The starting design was a 73-residue minibinder whose two helices lay against a largely helical stretch of its target, a BRO1 domain-containing protein from Euteleostomi.

Target sequence: MSPSMLSMLIKMTLAQAQECLFEKIALSGIRNEFFSLLKMAHEAAKVGDTYHQVHQSMSQTPIKDNVPFFWSTMAQVKTNHYRSLAHYFLATALLDHQRKSSSR

Starting binder sequence: EEEEEEEESEEEEKEKKELKKQLRKEIREAQKFFKRAVAEAEDDDDDESHAIFLKRRLKAFEKFAKEAEELLD

Predicted starting complex, target first:
């Protein structure tokens, strides 16, 4: 097993821990408040970026040929999922801030 | 030249040993974190459905950890 494959496994471990942290925070309730939504956007982006790094590592031979096939697909799916959530929370935060600024 | 290649191979083997130790440590620490998250959710009556959800995440992580250990030889 190569150092690059070992590093990928460490990142995948980290990605799953970051995902658990995000979900724990989300399950506790997401406040419709600007800074809380920014925090959620930040945490989702961290998860997405870590899964992206995992997926990029898996695209390299020999790692690609030595891991379960669905790990690559899962990393790509979760990258897109969490990056979409990050954009959603950021957009929601900006819209909430704009409404409060223009309220009468 | 051959000594340089042998020295680089020995350095890689040392790096692999250190990375294997780090991987096992990170898996153990992550499992502890998952278990604490589940336990905290179980202690809050309002979090019973959260505990079930987090237990599923713990189970998925443990499956990954088993598969990763199988790759380590």

All structures and binding effects described here, however plausible, were computed rather than measured.

The binder's first helix ran along the target's Pro3, Leu6, Leu9 and Ile10, then set Phe33 and Phe34 against the target's Cys20 and paired Glu40 with its Lys24. The second helix ran back from the target's Leu27 to its Met1. On the way, the binder's Arg57 formed salt bridges with the target's Glu19 and Glu23, and its Phe61 and Phe64 covered the target's Thr13 and Gln16. Each new design was made from, and compared with, the best so far, called the incumbent.

E15M+K16H was predicted to bind more weakly than the starting design. In the first helix, Met15 touched the target's Pro3 as the glutamate had. His16 hydrogen-bonded to the backbone of the target's Met1 but gave up the lysine's contact with Leu6, and the binder's Glu12 left Pro3. The new bond may not have repaid the lost packing.

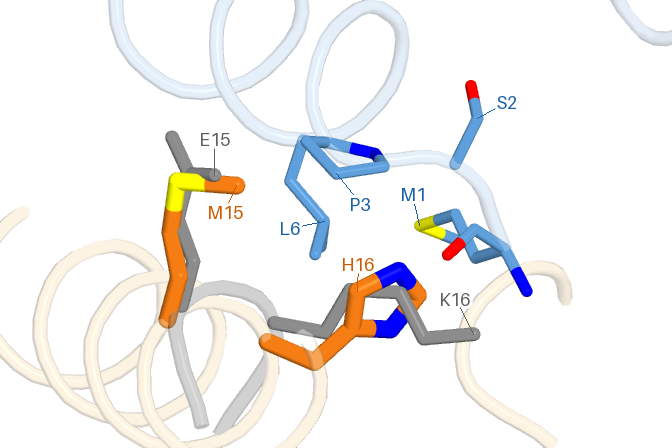
E15M and K16H near the target's Met1, Pro3 and Leu6, with old side chains gray, new ones orange and target residues blue. In every panel, a dashed line is a polar contact in that particular model; only those that persist from model to model count as bonds in the text.

F64T+K66S underperformed badly in silico, and no reliable pose emerged. The binder's Lys66 had made no lasting contact, whereas its Phe64 had nestled among the target's Leu9, Met12, Thr13, Gln16 and Trp71. A small threonine probably could not fill that space.

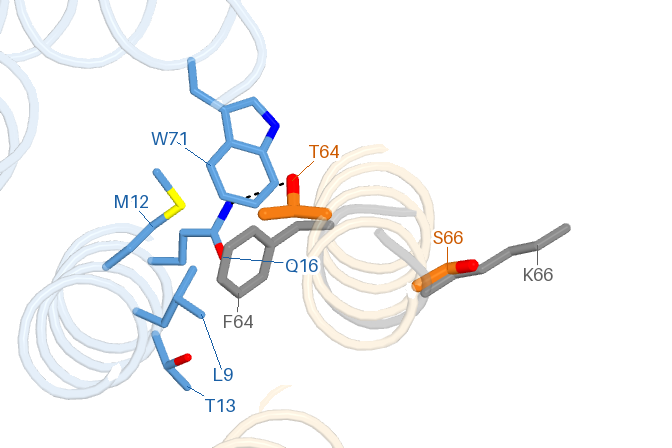
F64T and K66S with the target's Leu9, Met12, Thr13, Gln16 and Trp71.

E12D+F34Y left predicted binding about the same. The shorter Asp12 no longer reached the target's Pro3. Tyr34 kept the ring's contacts with the target's Gln16 and Cys20 and added a hydrogen bond to the Gln16 backbone, while the binder's Glu26 met the target's Thr13. These changes brought no net benefit, and the starting design stayed.

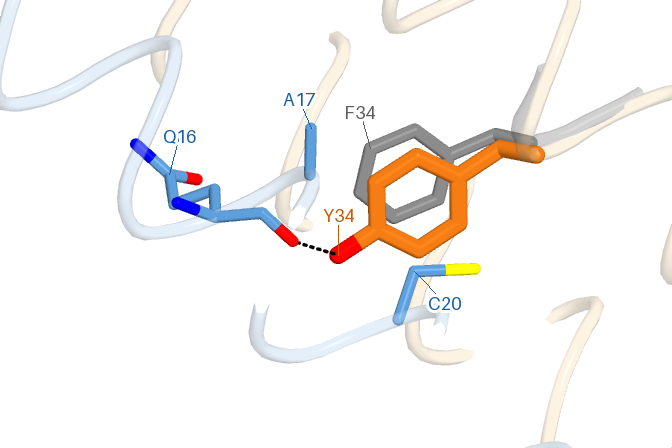
F34Y beside the target's Gln16, Ala17 and Cys20.

With F34M+F61V, the binder was predicted to bind far worse and could not be placed with confidence. The two rings, one from each helix, had flanked the target's Gln16, with Phe34 also covering Cys20 and Phe61 covering Thr13. This design alone could not show which loss mattered.

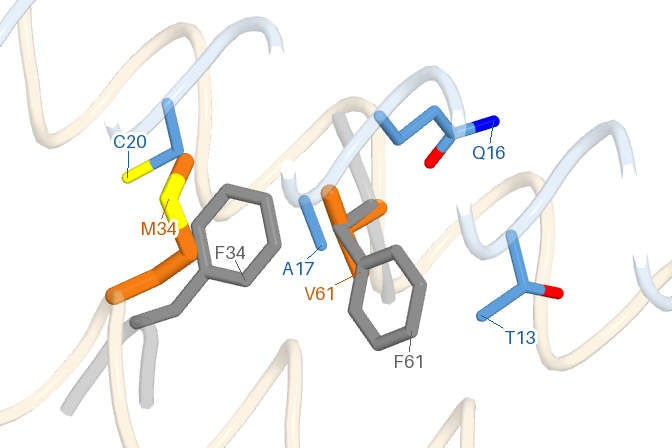
F34M and F61V around the target's Thr13, Gln16, Ala17 and Cys20.

F34N+F64N also underperformed by a wide margin in silico, with no dependable model of the complex. Small polar amides replaced the rings that had covered the target's Cys20 and its Leu9, Met12 and Trp71. Asparagine is costly to bury without hydrogen-bond partners and probably suited these nonpolar surfaces poorly.

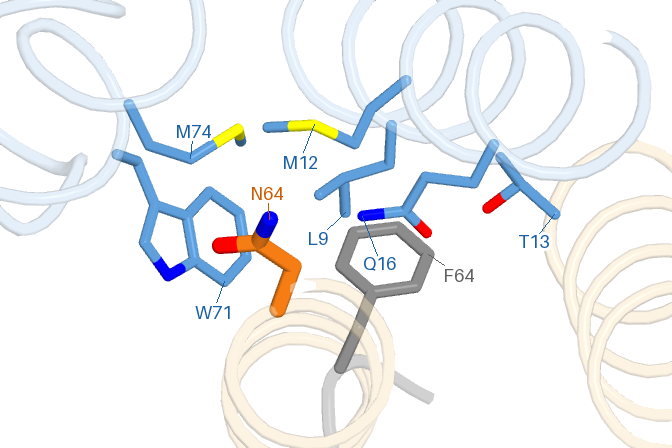
F64N facing the target's Leu9, Met12, Thr13, Gln16, Trp71 and Met74.

H50L+L71A was predicted to bind much more weakly, and its pose was uncertain. The binder's His50 had rested on the target's Leu27 and hydrogen-bonded to its backbone, a bond a leucine side chain cannot make. Leu71 had touched the target's Met1, Met5 and Trp71, which alanine is probably too short to cover. Both ends of the second helix may thus have loosened at once.

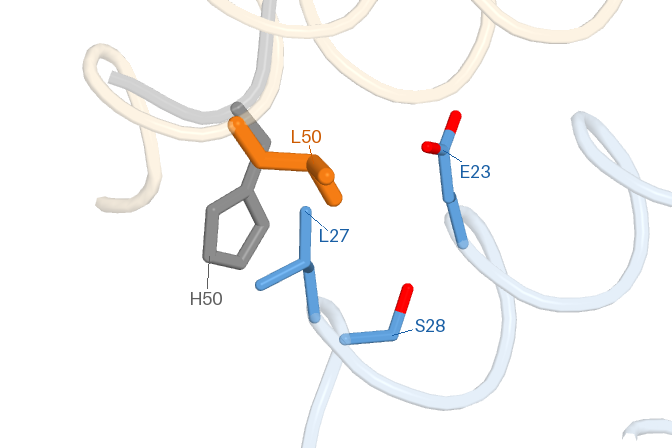
H50L near the target's Glu23, Leu27 and Ser28.

E67F+L72M outperformed the starting design in silico and became the incumbent. Near the end of the second helix, Glu67 had hydrogen-bonded to the target's Trp71. Phe67 gave up that bond but lay against both Trp71 and the target's loop residues Val67 and Pro68, a nonpolar patch that plausibly suits a ring better than a carboxylate. Met72 kept the leucine's contact with the target's Met1 and also reached Leu6. Either swap could have supplied the gain, which came even though the binder's Leu71 drew away from the target's Met5 and Trp71.

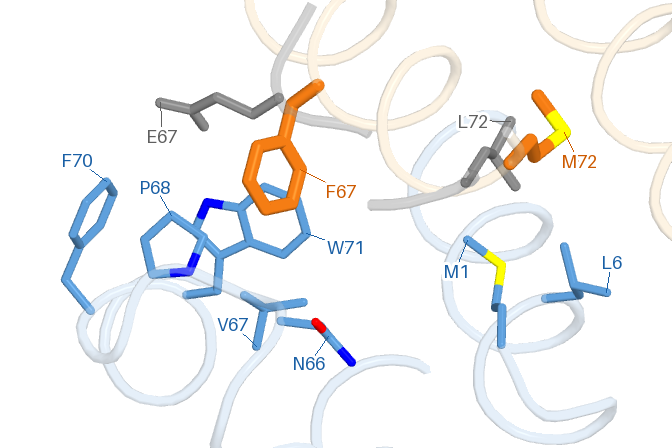
E67F and L72M with the target's Met1, Leu6, Val67, Pro68 and Trp71.

E11A+F53V performed on a par with the new incumbent in silico and was not kept. The binder's position 11 was clear of the interface in both forms. Val53 still touched the target's Leu27 but not Glu23, while the binder's Arg57 settled against the target's Glu19. A full ring at position 53 therefore seemed dispensable.

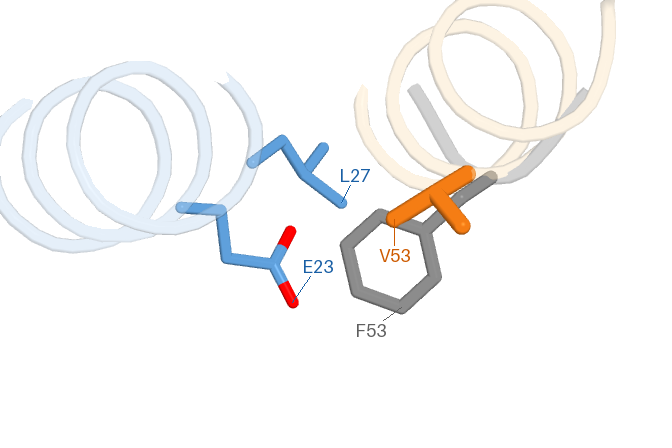
F53V next to the target's Glu23 and Leu27.

Weaker binding was predicted for K16A+L23T. In the incumbent, the binder's Lys16 touched the target's Pro3 and Leu6 and now also hydrogen-bonded to the Met1 backbone; alanine merely grazed Leu6. Thr23 still met the target's Leu9 and Ile10, but offered them a smaller, more polar surface than leucine had. The binder gained contacts with the target's Ala17 and Leu9 elsewhere, yet lost others with Pro3 and Leu27. Thinner packing along the first helix was a possible cause.

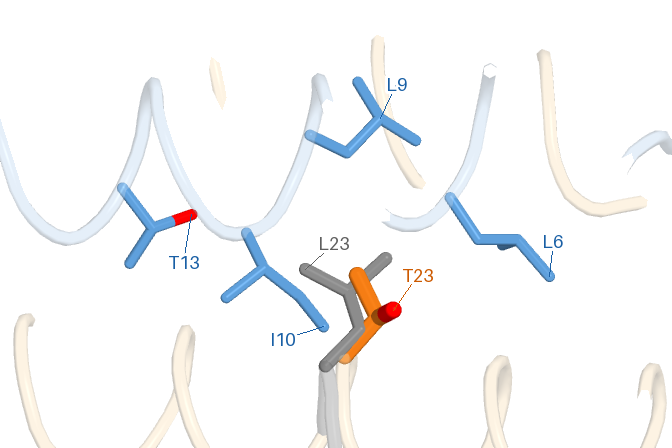
L23T among the target's Leu6, Leu9, Ile10 and Thr13.

L23P+F53W was predicted to bind far worse, and no credible pose was found. Proline lacks the backbone hydrogen a helix needs, and it probably distorted the first helix just where Leu23 had met the target's Leu9 and Ile10. The bulkier Trp53 may also have crowded the target's Glu23 and Leu27.

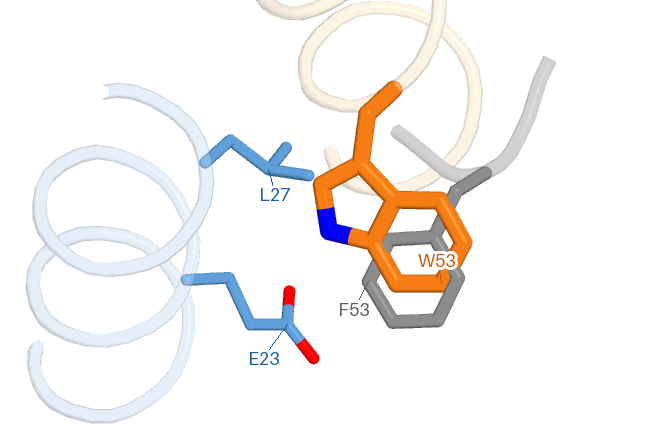
F53W by the target's Glu23 and Leu27.

L19Y+K20I underperformed the incumbent in silico. The binder's Tyr19 kept the leucine's contacts with the target's Pro3 and Leu6 and extended to Ser7 and Ile10, while Ile20 touched Leu6 as the lysine had. However, the binder's Lys16 lost its hydrogen bond, Met72 left the target's Leu6, and Arg57 no longer lay against its Glu23. The added bulk may have unsettled the wider fit.

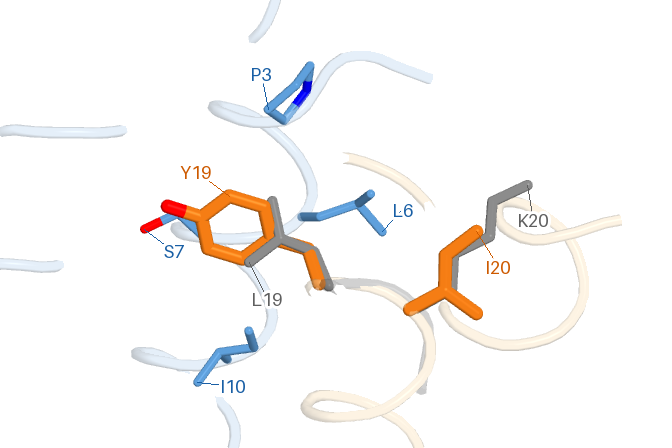
L19Y and K20I over the target's Pro3, Leu6, Ser7 and Ile10.

For L23N+F53M, the prediction was weaker binding, in a shifted pose. The binder's Asn23 hydrogen-bonded to the target's Ser7 and kept Ile10 but abandoned Leu9, and Met53 found no lasting partner. The binder's Glu26 gained a salt bridge to the target's Lys11, and further contacts formed with Ile10 and Leu14, while some at Met1 and Pro3 disappeared. New polar bonds apparently did not make up for the original nonpolar fit.

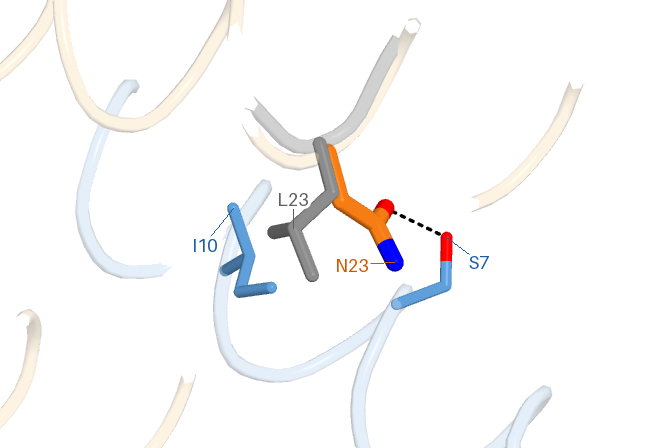
L23N with the target's Ser7 and Ile10, the old binder overlaid on the new pose.

E12Y+E26A made no real difference to predicted binding, so the incumbent stood. The binder's Tyr12 touched the target's Pro3 just as the glutamate had. Glu26, midway along the first helix, had only brushed the target's Ile10, Thr13 and Leu14, and alanine settled on Thr13 alone. The binder also gained a contact with the target's Ala17, but lost the Lys16 hydrogen bond and the contact between its Gln22 and the target's Ile10.

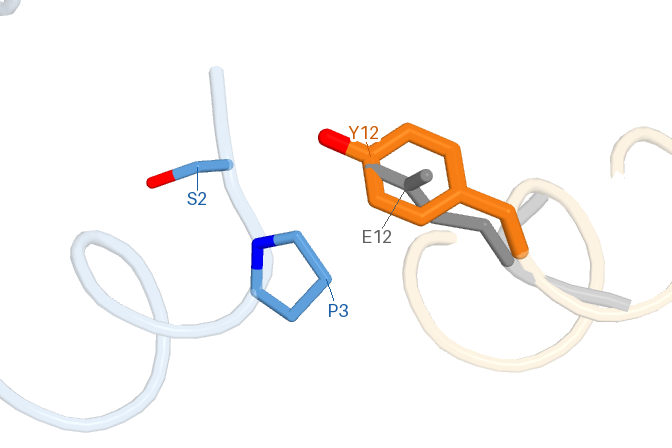
E12Y beside the target's Ser2 and Pro3.

E26L+F34M was predicted to bind more tightly and took over as the incumbent. The binder's Leu26 rested against the target's Ile10, Thr13 and Leu14, a mostly nonpolar surface that glutamate had skimmed and alanine only partly covered. Met34 preserved the ring's contacts with the target's Gln16 and Cys20, while the binder's Gln22 left Ile10. Leu26 was the likelier source of the gain, although it was never tested alone. The tolerance of Met34 here also suggested that F61V had been the main liability in F34M+F61V.

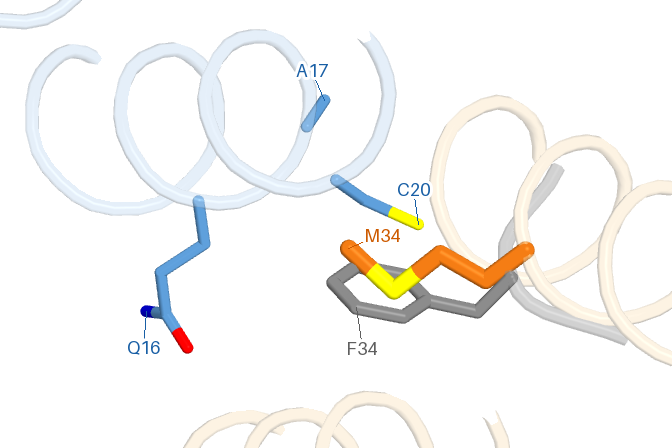
F34M against the target's Gln16, Ala17 and Cys20.

R57N+M72W fell far short of this incumbent in silico. The binder's Arg57 had bridged the target's Glu19 and Glu23, despite the like charge of the target's Lys78 nearby; the short, neutral asparagine scarcely reached Glu19. Trp72 only grazed the target's Met1, where methionine had fitted against both Met1 and Leu6, and the binder's Phe53 left the target's Leu27. Lost charge pairing and poorer packing could both have contributed.

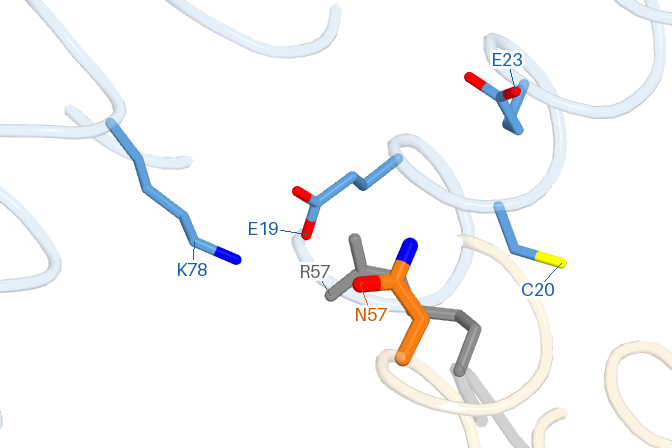
R57N with the target's Glu19, Cys20, Glu23 and Lys78.

E5D+D47N was predicted to bind about as well as the incumbent. Neither position, one early in the binder's first helix and the other in its connecting loop, made steady contact with the target before or after the swap.

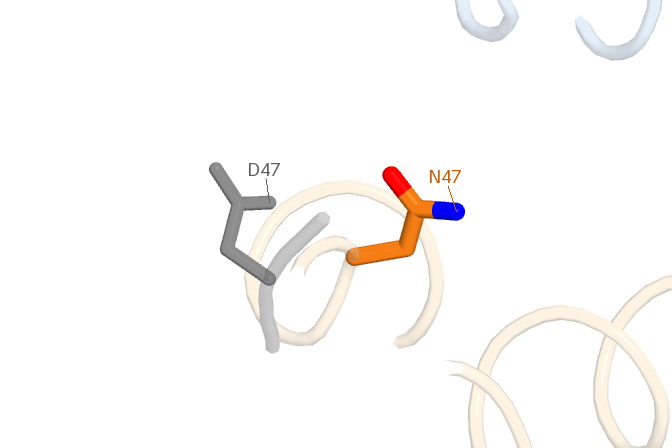
D47N, with no target residue near enough to be drawn.

E4D+D47N likewise matched the incumbent in silico. Shortening another acidic side chain in the first helix and again neutralizing the loop aspartate altered only positions away from the interface. Neither of these two designs was carried forward.

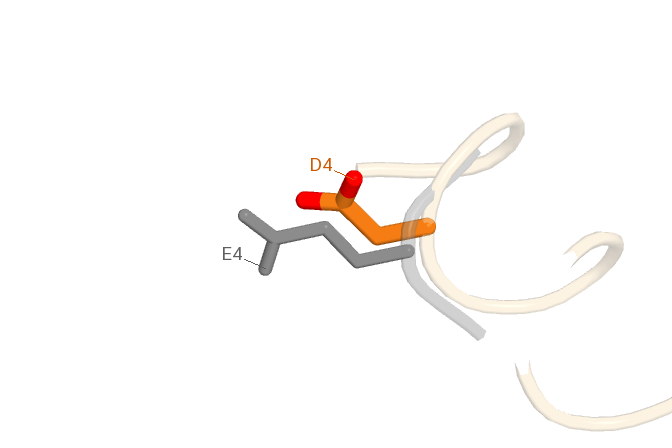
E4D, with no target residue within drawing range.

With K16S+L54M, predicted binding was essentially unchanged, and the incumbent remained. The binder's Ser16 kept the hydrogen bond to the target's Met1 backbone while giving up Pro3 and Leu6, and Met54 touched the target's Leu27 as leucine had. The lysine's packing thus seemed expendable here, hinting that the partner swaps had contributed when the His16 and Ala16 designs underperformed.

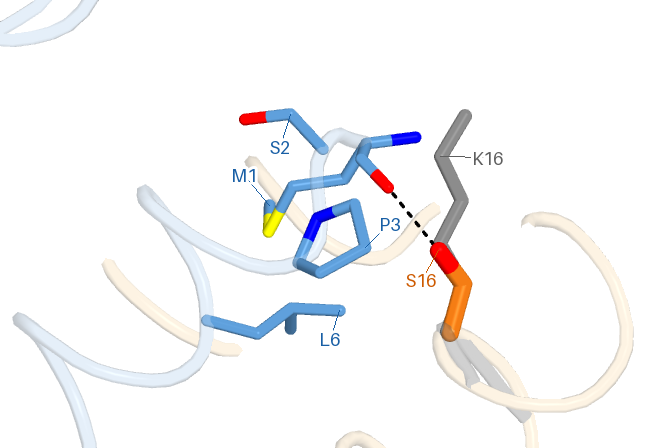
K16S near the target's Met1, Ser2, Pro3 and Leu6.

The best design overall carried E26L+F34M+E67F+L72M. It was predicted to bind better than the starting design, and its interface was modelled with confidence.

Final binder sequence: EEEEEEEESEEEEKEKKELKKQLRKLIREAQKFMKRAVAEAEDDDDDESHAIFLKRRLKAFEKFAKFAEELMD

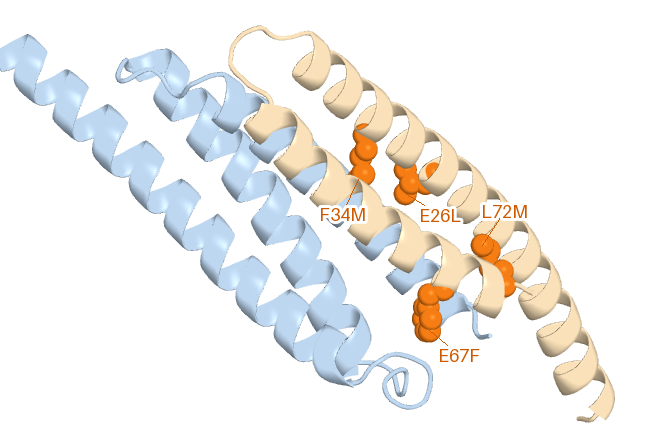
The whole final complex, with the target pale blue, the binder pale orange and side chains that differ from the start as orange spheres.

Because swaps always came in pairs, the needs of individual positions remained inferences. The predictions favored a continuous nonpolar face on the binder. In the first helix, this meant Leu19 on the target's Pro3 and Leu6, Leu23 on its Leu9 and Ile10, Leu26 on its Ile10, Thr13 and Leu14, and Phe33 with a sizeable residue at 34 (methionine, phenylalanine or tyrosine) around its Cys20. In the second, they favored Phe61 and Phe64 over the target's Thr13 and Gln16, Phe67 on its Val67, Pro68 and Trp71, and Leu71 with a flexible Met72 at its Met1. The best design also retained Arg57 opposite the target's acidic pair, His50 at its Leu27, and the untested Glu40 opposite its Lys24.

The binder's positions 4, 5, 11, 12 and 47 appeared to matter little, and 16, 53 and 54 accepted some substitutes. The predictions disfavored designs with small or polar residues at 23, 61 or 64, proline within the first helix, extra bulk at 19 or 72, or loss of the charge at 57, His50 or Leu71. No design improved by acquiring a hydrogen bond at a swapped position; both predicted gains came when a glutamate facing a nonpolar patch gave way to a hydrophobic side chain able to cover it.